# Nanobody changes against a DUF3343 domain-containing protein

Target, a DUF3343 domain-containing protein from Tissierellales: MAGRKYYLTVIRSRNHAVKLHYVLDILDSNKFHLVSTPCEIQAGCSYSIKFYNLNDLSIIENEAKELSIEIFGTFSFERKEGKNIIKRIN

Starting nanobody, numbered sequentially along the chain: QVQLQESGGGLVQAGGSLRLSCAASGRGFSQYIMGWFRQAPGKEREFVAAVNLGGDKTYYADSVKGRFTISRDNAKNTVFLQMNSLKPEDTAVYYCAGLVTLRGARDPNRYAYWGKGTQVTVSS

Here is the predicted structure of the unmutated complex.
């Protein structure tokens, strides 16, 4: 069993995550989604930017840098053979 | 590293139309905000139009709003500027440019990548 691979860029500050997502949505209305950070990442009650193409990580990083927003990390998610495979990219 | 090449410039009578194209080569075209700027002799380079990554949000200088349309085709790595109702004041070298962040889309000093320009001349 294989699911669609995706990525989460975790922002520990909720206010910063909302601000970053607002700007990212203006850049592209379809690439970036604001979601609750899964508990497996152990980043507290935080939000993440969900996206599907790793090449788009640079867009997130560039905008976060412009806004002085700290990124906790970026993780890949993939479901294989009924199991969640989670890897830290950054 | 994107390389940009403009085409479609030329001589046109006032009231006429031209369509400029900007072909991008290299990686990551869909990750750039794309803009058009123009420079007349003796004047500073000025903002004309910009389009976001997805093509659904566009921005125009007041002097061209309603007459010019920017668009992009990410599958073909191409940006367009449709210029209608041209005036002699539109005479300039037109430049295509690329930017990586939303802030400063109207500021030529924020754009990292530039084409070599194409001449547009509008005769009265």
């Amino acid at each position: 069993m294989a699911g669609r691979k995706y990525y989460l860029t975790v922002i520990r500050s909720r206010n910063h995550a909302v601000k970053l997502h607002y700007v990212l949505d203006i850049l592209d209305s379809n690439k970036f989604h604001l979601v609750s950070t899964p508990c497996e990442i152990q980043a507290g009650c935080s939000y993440s930017i969900k996206f599907y193409n790793l090449n788009d990580l640079s867009i997130i990083e560039n905008e976060a840098k412009e806004l002085s927003i700290e990124i906790f990390g970026t993780f890949s998610f993939e479901r294989k053979e009924g199991k969640n495979i989670i890897k830290r990219i950054n | 590293q994107v390389q940009l090449q403009e085409s479609g410039g030329g001589l046109v009578q006032a009231g006429g139309s031209l369509r400029l194209s900007c072909a991008a080569s290299g990686r990551g075209f869909s990750q750039y905000i794309m803009g058009w700027f123009r420079q007349a002799p003796g004047k500073e380079r000025e903002f004309v139009a910009a389009v976001n990554l997805g093509g659904d949000k566009t921005y125009y200088a007041d002097s061209v709003k309603g007459r010019f349309t920017i668009s992009r085709d990410n599958a073909k790595n191409t940006v367009f500027l449709q210029m209608n109702s041209l005036k002699p004041e539109d005479t300039a070298v037109y430049y295509c440019a690329g930017l990586v962040t939303l802030r400063g889309a109207r500021d030529p000093n924020r754009y990292a990548y530039w084409g070599k320009g194409t001449q547009v001349t509008v005769s009265s």

All structures and binding effects here come from computation rather than measurement.

## p.Thr101Ser + p.Arg103Gln

The pair p.Thr101Ser + p.Arg103Gln is predicted to render the binder less potent at binding the target. In the binder's CDR3 loop, Thr101 rests against the target's helical Asn62 and Glu63, while Arg103 grazes target Glu66. The mutant cannot be placed reliably, perhaps because it gives up a methyl group and a positive charge beside this acidic patch. The starting sequence remains the working design.

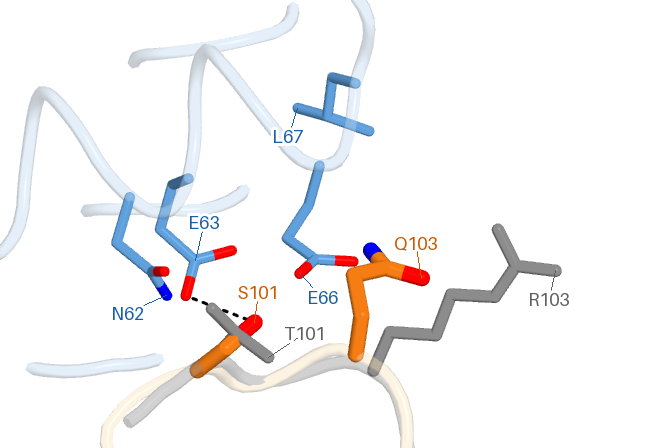
Changes p.Thr101Ser + p.Arg103Gln near target Asn62, Glu63 and Glu66, with old side chains gray, new ones orange and target residues blue. Only one of the repeated predictions is pictured each time, with dashes for its possible hydrogen bonds; the text follows the consensus of the predictions, so the two can differ.

## p.Lys57Glu + p.Leu102Ser

Owing to p.Lys57Glu + p.Leu102Ser, the modelled complex weakens. Binder Lys57, in CDR2, lies against target Ile26. Binder Leu102 covers target Val23, Ile26 and Leu27, and its backbone hydrogen-bonds to Glu63. Small, polar serine probably covers that hydrophobic patch poorly, though the charge reversal may also matter. No dependable pose emerges, and both changes are dropped.

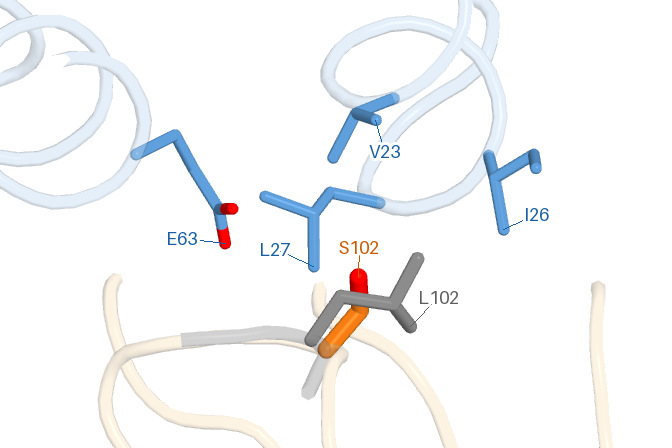
Change p.Leu102Ser, laid onto the earlier pose, near target Val23, Ile26 and Leu27.

## p.Leu53Glu + p.Gly54Asn

Predicted binding to the target after p.Leu53Glu + p.Gly54Asn: reduced. In CDR2, Leu53 packs against target Leu27 and Ile59 and makes a backbone-to-backbone hydrogen bond with Leu27. Binder Gly54 just brushes target Leu27 and Asp28. The mutant's position is uncertain, plausibly because burying a carboxylate among hydrocarbon side chains is costly. The working design stays.

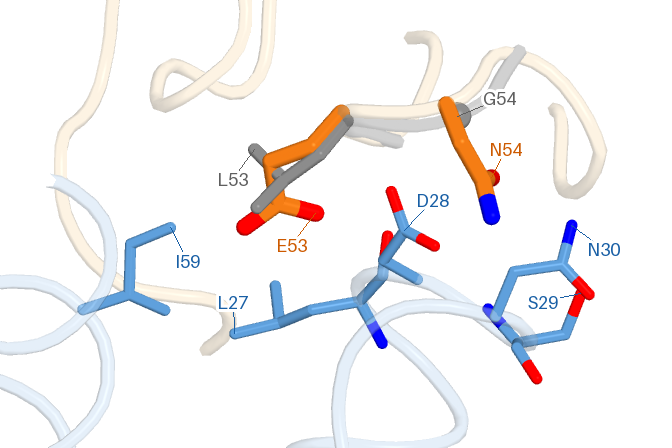
Changes p.Leu53Glu + p.Gly54Asn, laid onto the earlier pose, near target Leu27, Asp28 and Ile59.

## p.Gln31His + p.Lys57Tyr

Together, p.Gln31His + p.Lys57Tyr render the binder less potent in the prediction. Gln31, in CDR1, hydrogen-bonds to the backbone of target Asn55 and leans on Ile59, while binder Lys57 meets target Ile26. Rings may fit less easily than these flexible chains, but without a trustworthy pose the cause is unresolved. Neither change is kept.

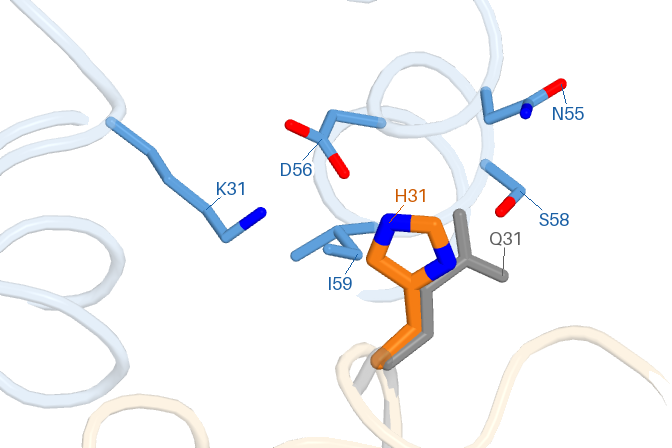
Change p.Gln31His, laid onto the earlier pose, near target Asn55 and Ile59.

## p.Asn52Ser + p.Thr101Tyr

With p.Asn52Ser + p.Thr101Tyr, the complex is expected to weaken. Asn52, in CDR2, hydrogen-bonds to the backbone of target Ile26 and Leu27 and also packs against Leu27. Serine may be too short to make those bonds, and tyrosine may crowd target Asn62 and Glu63. The mutant finds no clear placement and is set aside.

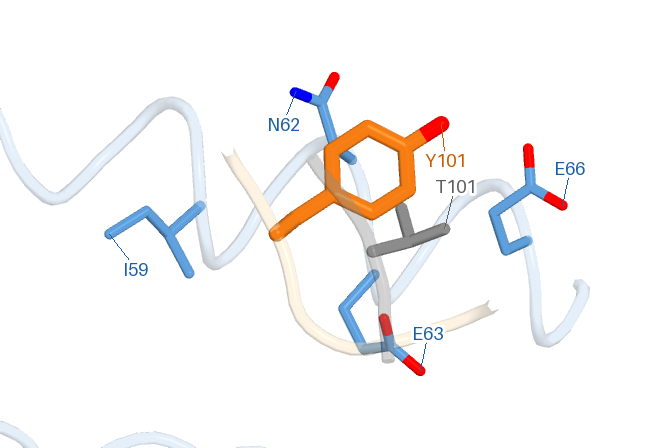
Change p.Thr101Tyr near target Asn62, Glu63 and Glu66.

## p.Gln31Ser + p.Thr101Val

Predicted binding after p.Gln31Ser + p.Thr101Val: improved. Binder Ser31 retains the contact with target Ile59 but loses the hydrogen bond to Asn55, so that bond appears dispensable. Binder Val101 keeps target Asn62 and Glu63 and adds Glu66. Valine has threonine's shape with a methyl replacing the hydroxyl, which may suit the hydrocarbon stems of these polar residues. Neither change can be credited separately, and the pair enters the working design.

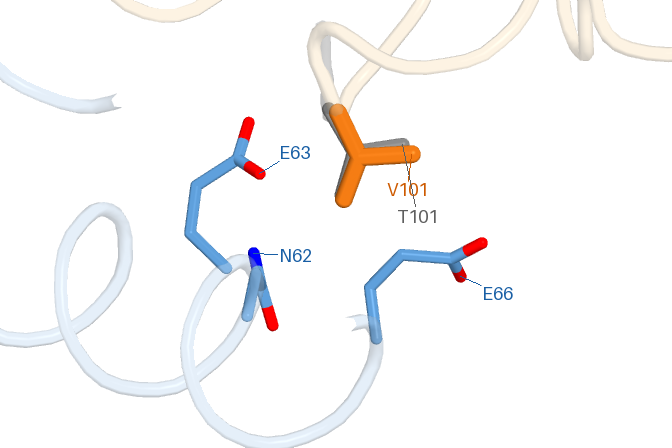
Change p.Thr101Val near target Asn62, Glu63 and Glu66.

## p.Ser30Gly + p.Leu53Ile

The combination p.Ser30Gly + p.Leu53Ile renders the binder more potent in the model. In CDR1, Ser30 has no stable contact, whereas Gly30 lightly touches target Ile59. Binder Ile53 preserves leucine's contacts and adds target Asp28. Binder Gly54 also gains a backbone-to-backbone hydrogen bond with target Leu27, suggesting that CDR2 seats more snugly. Both changes are carried forward.

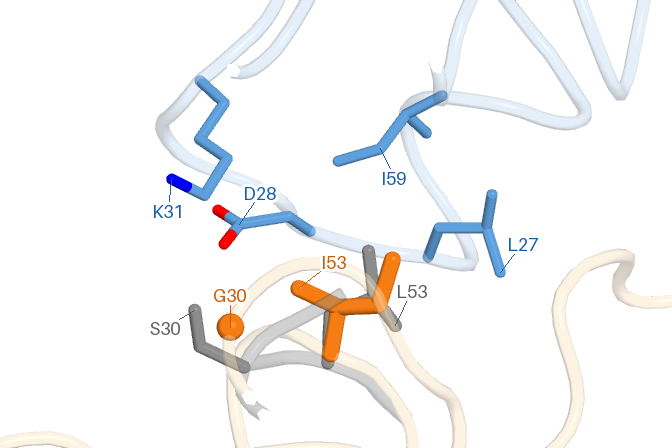
Changes p.Ser30Gly + p.Leu53Ile near target Leu27, Asp28 and Ile59.

## p.Ser31Gly + p.Gly54Arg

Owing to p.Ser31Gly + p.Gly54Arg, the predicted complex weakens sharply. Binder position 31 loses the side chain that meets target Ile59, while a long arginine arrives where the binder's backbone bonds to target Leu27. Glycine's small size and flexibility may permit that close approach. The mutant has no reliable pose and is discarded.

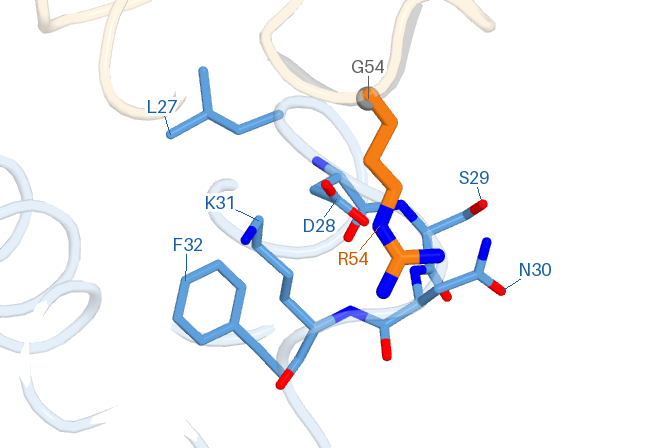
Change p.Gly54Arg, laid onto the earlier pose, near target Leu27, Asp28 and Ser29.

## p.Ile53Lys + p.Arg103Asn

Computed binding after p.Ile53Lys + p.Arg103Asn: greatly reduced. In the working design, Arg103 now packs against target Glu66 and forms a salt bridge with it, which neutral asparagine cannot do. Lysine meanwhile brings a charge to the binder position facing target Leu27 and Ile59. Either could explain why no convincing pose is found, and neither is retained.

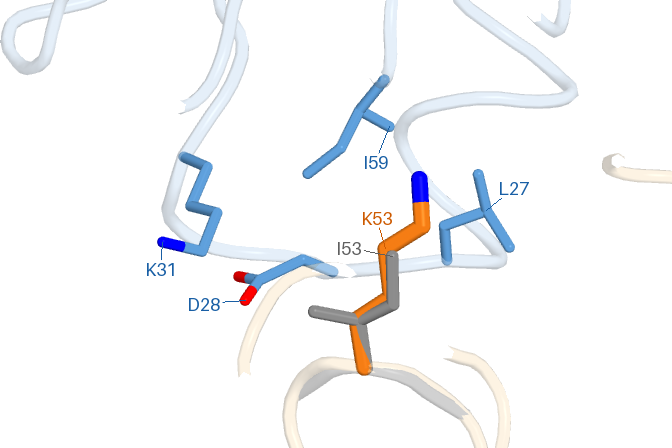
Change p.Ile53Lys, laid onto the earlier pose, near target Leu27, Asp28 and Ile59.

## p.Asn52Arg + p.Ile53Glu

The changes p.Asn52Arg + p.Ile53Glu are predicted to render the binder far less potent. Both binder positions hold target Leu27 through packing and hydrogen bonds. Arginine is probably too long to stand in for the compact amide, and glutamate again sets a charge against a hydrophobic surface. The mutant cannot be positioned with confidence, so the working design stands.

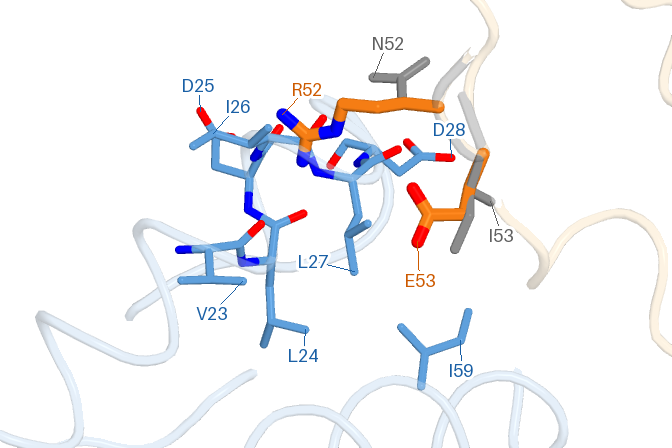
Changes p.Asn52Arg + p.Ile53Glu, laid onto the earlier pose, near target Ile26, Leu27 and Ile59.

## p.Ile53Tyr + p.Val101His

Under p.Ile53Tyr + p.Val101His, the modelled complex weakens greatly. Binder Ile53 fits against target Leu27, Asp28 and Ile59, and binder Val101 against target Asn62, Glu63 and Glu66. Replacing two compact, branched side chains with flat rings may prevent close seating. No credible pose results, and the pair is dropped.

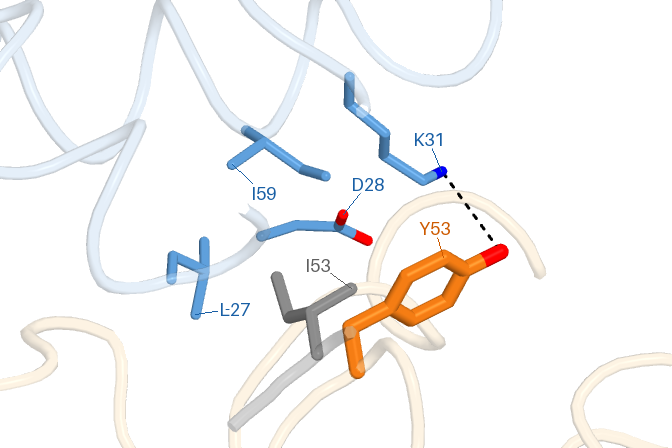
Change p.Ile53Tyr near target Leu27, Asp28 and Ile59.

## p.Leu102Val + p.Arg103Lys

Expected binding after p.Leu102Val + p.Arg103Lys: much reduced. Both CDR3 changes are conservative, yet the mutant's placement is unresolved. Valine is shorter than leucine and may not span target Val23, Ile26 and Leu27. Lysine keeps the charge but lacks arginine's broad guanidinium group for pairing with target Glu66. Shape seems to matter alongside chemical class, and the working design is unchanged.

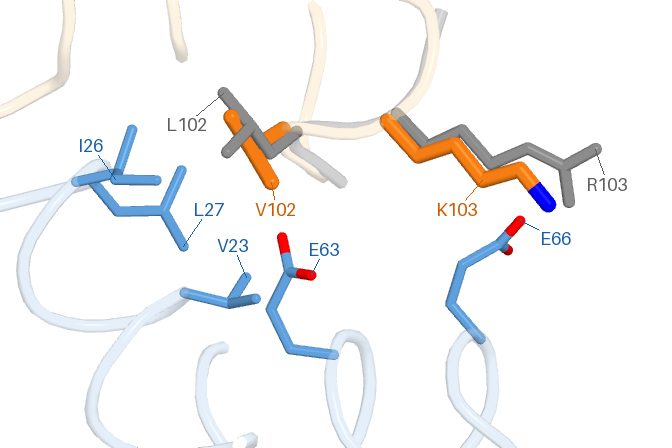
Changes p.Leu102Val + p.Arg103Lys near target Val23, Ile26, Leu27 and Glu66.

## p.Ile53Leu + p.Val101Phe

In the prediction, p.Ile53Leu + p.Val101Phe render the binder much less potent. The mutant lacks a dependable pose, although earlier designs have one with leucine at binder position 53. Suspicion therefore falls mainly on phenylalanine, which, like tyrosine and histidine, may be too bulky against target Asn62, Glu63 and Glu66. Neither change is adopted.

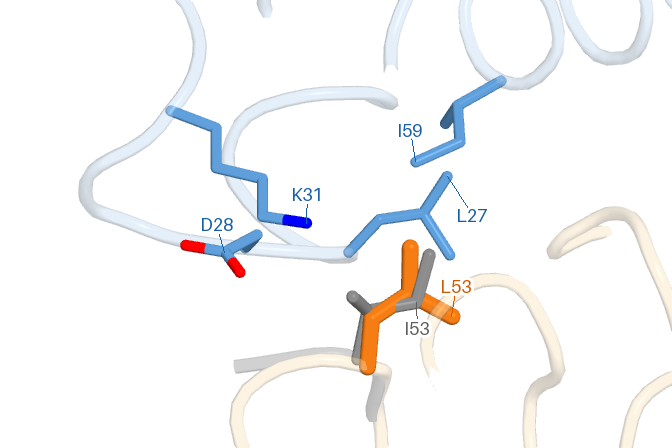
Change p.Ile53Leu near target Leu27, Asp28 and Ile59.

## p.Ile33Leu + p.Leu102Ser

Owing to p.Ile33Leu + p.Leu102Ser, the computed complex weakens substantially. Ile33, in CDR1, and Leu102, in CDR3, both press on target Leu27. Serine at 102 again accompanies an uncertain pose, consistent with a need for hydrophobic cover there. The effect of Leu33 cannot be separated out, and the mutant is set aside.

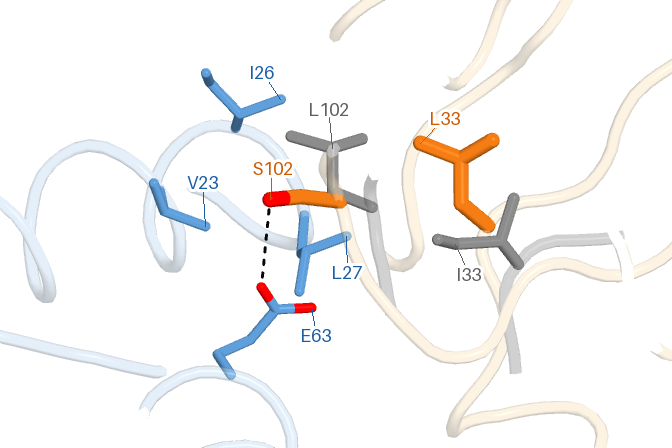
Changes p.Ile33Leu + p.Leu102Ser near target Val23, Ile26 and Leu27.

## p.Ile53Leu + p.Lys57Arg

Predicted binding after p.Ile53Leu + p.Lys57Arg: reduced. Binder Arg57 meets target Ile26 as lysine does. Binder Leu53 keeps the backbone bond to target Leu27 and the packing against Leu27 and Ile59, but loses Asp28. This hints that isoleucine's branching fits better, although arginine may share responsibility. The working design keeps Ile53 and Lys57.

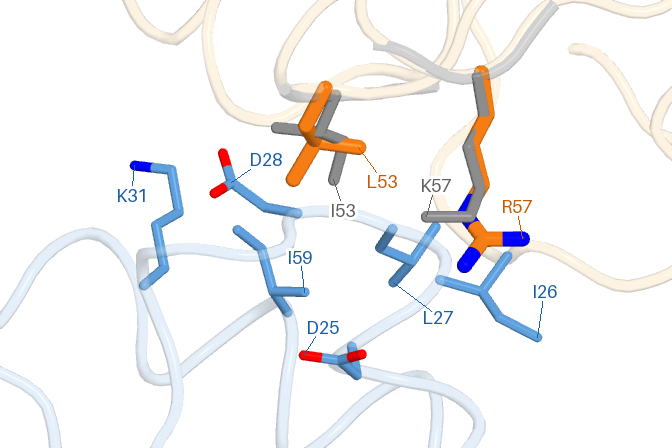
Changes p.Ile53Leu + p.Lys57Arg near target Ile26, Leu27, Asp28 and Ile59.

## p.Val100Ser + p.Ala105Leu

The pair p.Val100Ser + p.Ala105Leu renders the binder more potent in the model. In CDR3, position 100 only skims target Asn62 and Glu63 with either side chain, and position 105 has no persistent target contact before or after. The contacts do not explain the gain, though an effect on loop shape is possible. Both changes join the working design.

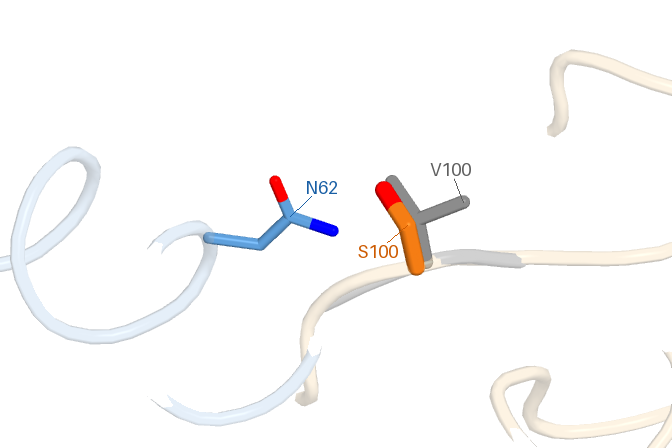
Change p.Val100Ser near target Asn62.

## p.Ile53Leu + p.Val101Ser

With p.Ile53Leu + p.Val101Ser, the complex is predicted to weaken greatly. Binder Ile53 no longer packs against target Asp28 in the working design, and leucine matches its remaining contacts. However, binder Gly54 loses its backbone bond to target Leu27, and binder Ser101 retains only target Glu66, giving up Asn62 and Glu63. Serine seems too small for this site, and both loops appear to loosen. The pair is dropped.

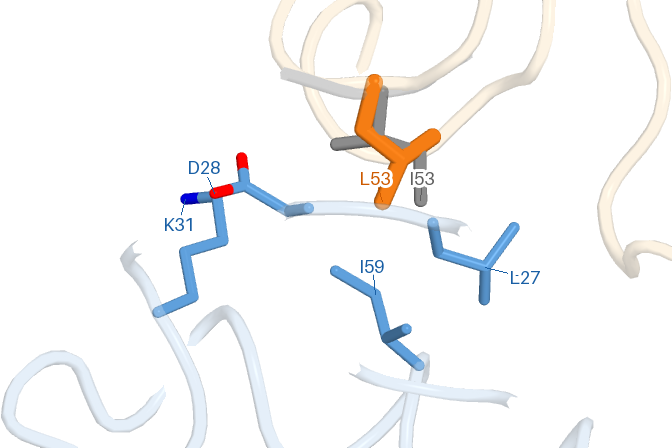
Change p.Ile53Leu near target Leu27, Asp28 and Ile59.

## p.Gly30Ser + p.Asn52Arg

Modelled binding after p.Gly30Ser + p.Asn52Arg: greatly reduced. Binder Gly30 only grazes target Ile59, and earlier designs accommodate serine there. The likelier reason for the lack of a reliable pose is arginine, which replaces the asparagine bonded to the backbone of target Ile26 and Leu27. Neither change is kept.

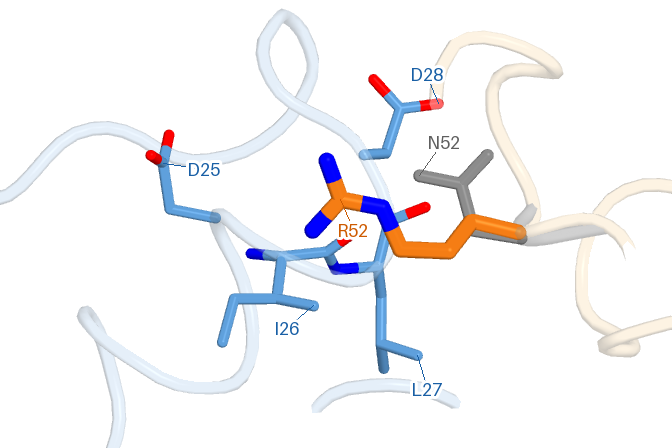
Change p.Asn52Arg, laid onto the earlier pose, near target Ile26 and Leu27.

## The final design and what the predictions favor

The best design carries p.Ser30Gly + p.Gln31Ser + p.Leu53Ile + p.Val100Ser + p.Thr101Val + p.Ala105Leu. Its interface is modelled with confidence, and its predicted binding is far better than that of the starting nanobody.

Final sequence: QVQLQESGGGLVQAGGSLRLSCAASGRGFGSYIMGWFRQAPGKEREFVAAVNIGGDKTYYADSVKGRFTISRDNAKNTVFLQMNSLKPEDTAVYYCAGLSVLRGLRDPNRYAYWGKGTQVTVSS

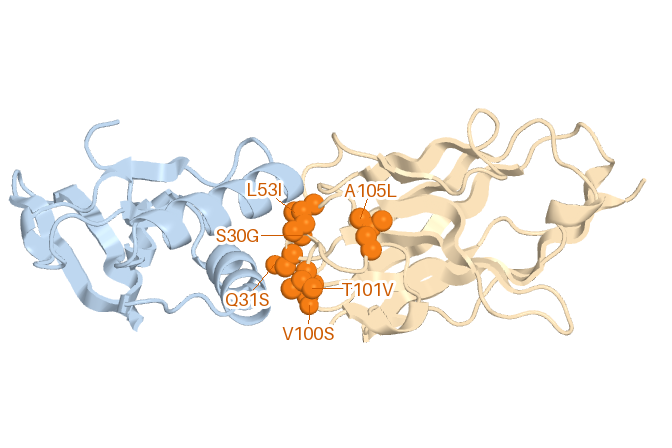
The whole final complex, with the target pale blue, the binder pale orange and side chains that differ from the start as orange spheres.

Because every mutant carries two changes, preferences at single positions remain inferences. The predictions favor aliphatic cover for the target's Val23, Ile26, Leu27 and Ile59, supplied by binder Ile33, Ile53 and a full-length Leu102. Binder Ser31 and Lys57 add packing against target Ile59 and Ile26, respectively. In CDR2, they favor the compact amide of Asn52 and a glycine at 54, which join Ile53 in hydrogen-bonding to the target's backbone. Binder Asp56 bonds to target Ser29, though it is never varied.

Along the target's Asn62, Glu63 and Glu66, the predictions favor a small, branched, nonpolar Val101, with binder Arg103 and the untested Arg110 forming salt bridges to Glu66. On the binder, they argue against charges or rings at 53, rings or serine at 101, shorter side chains at 102, and replacing Asn52, Gly54 or Arg103.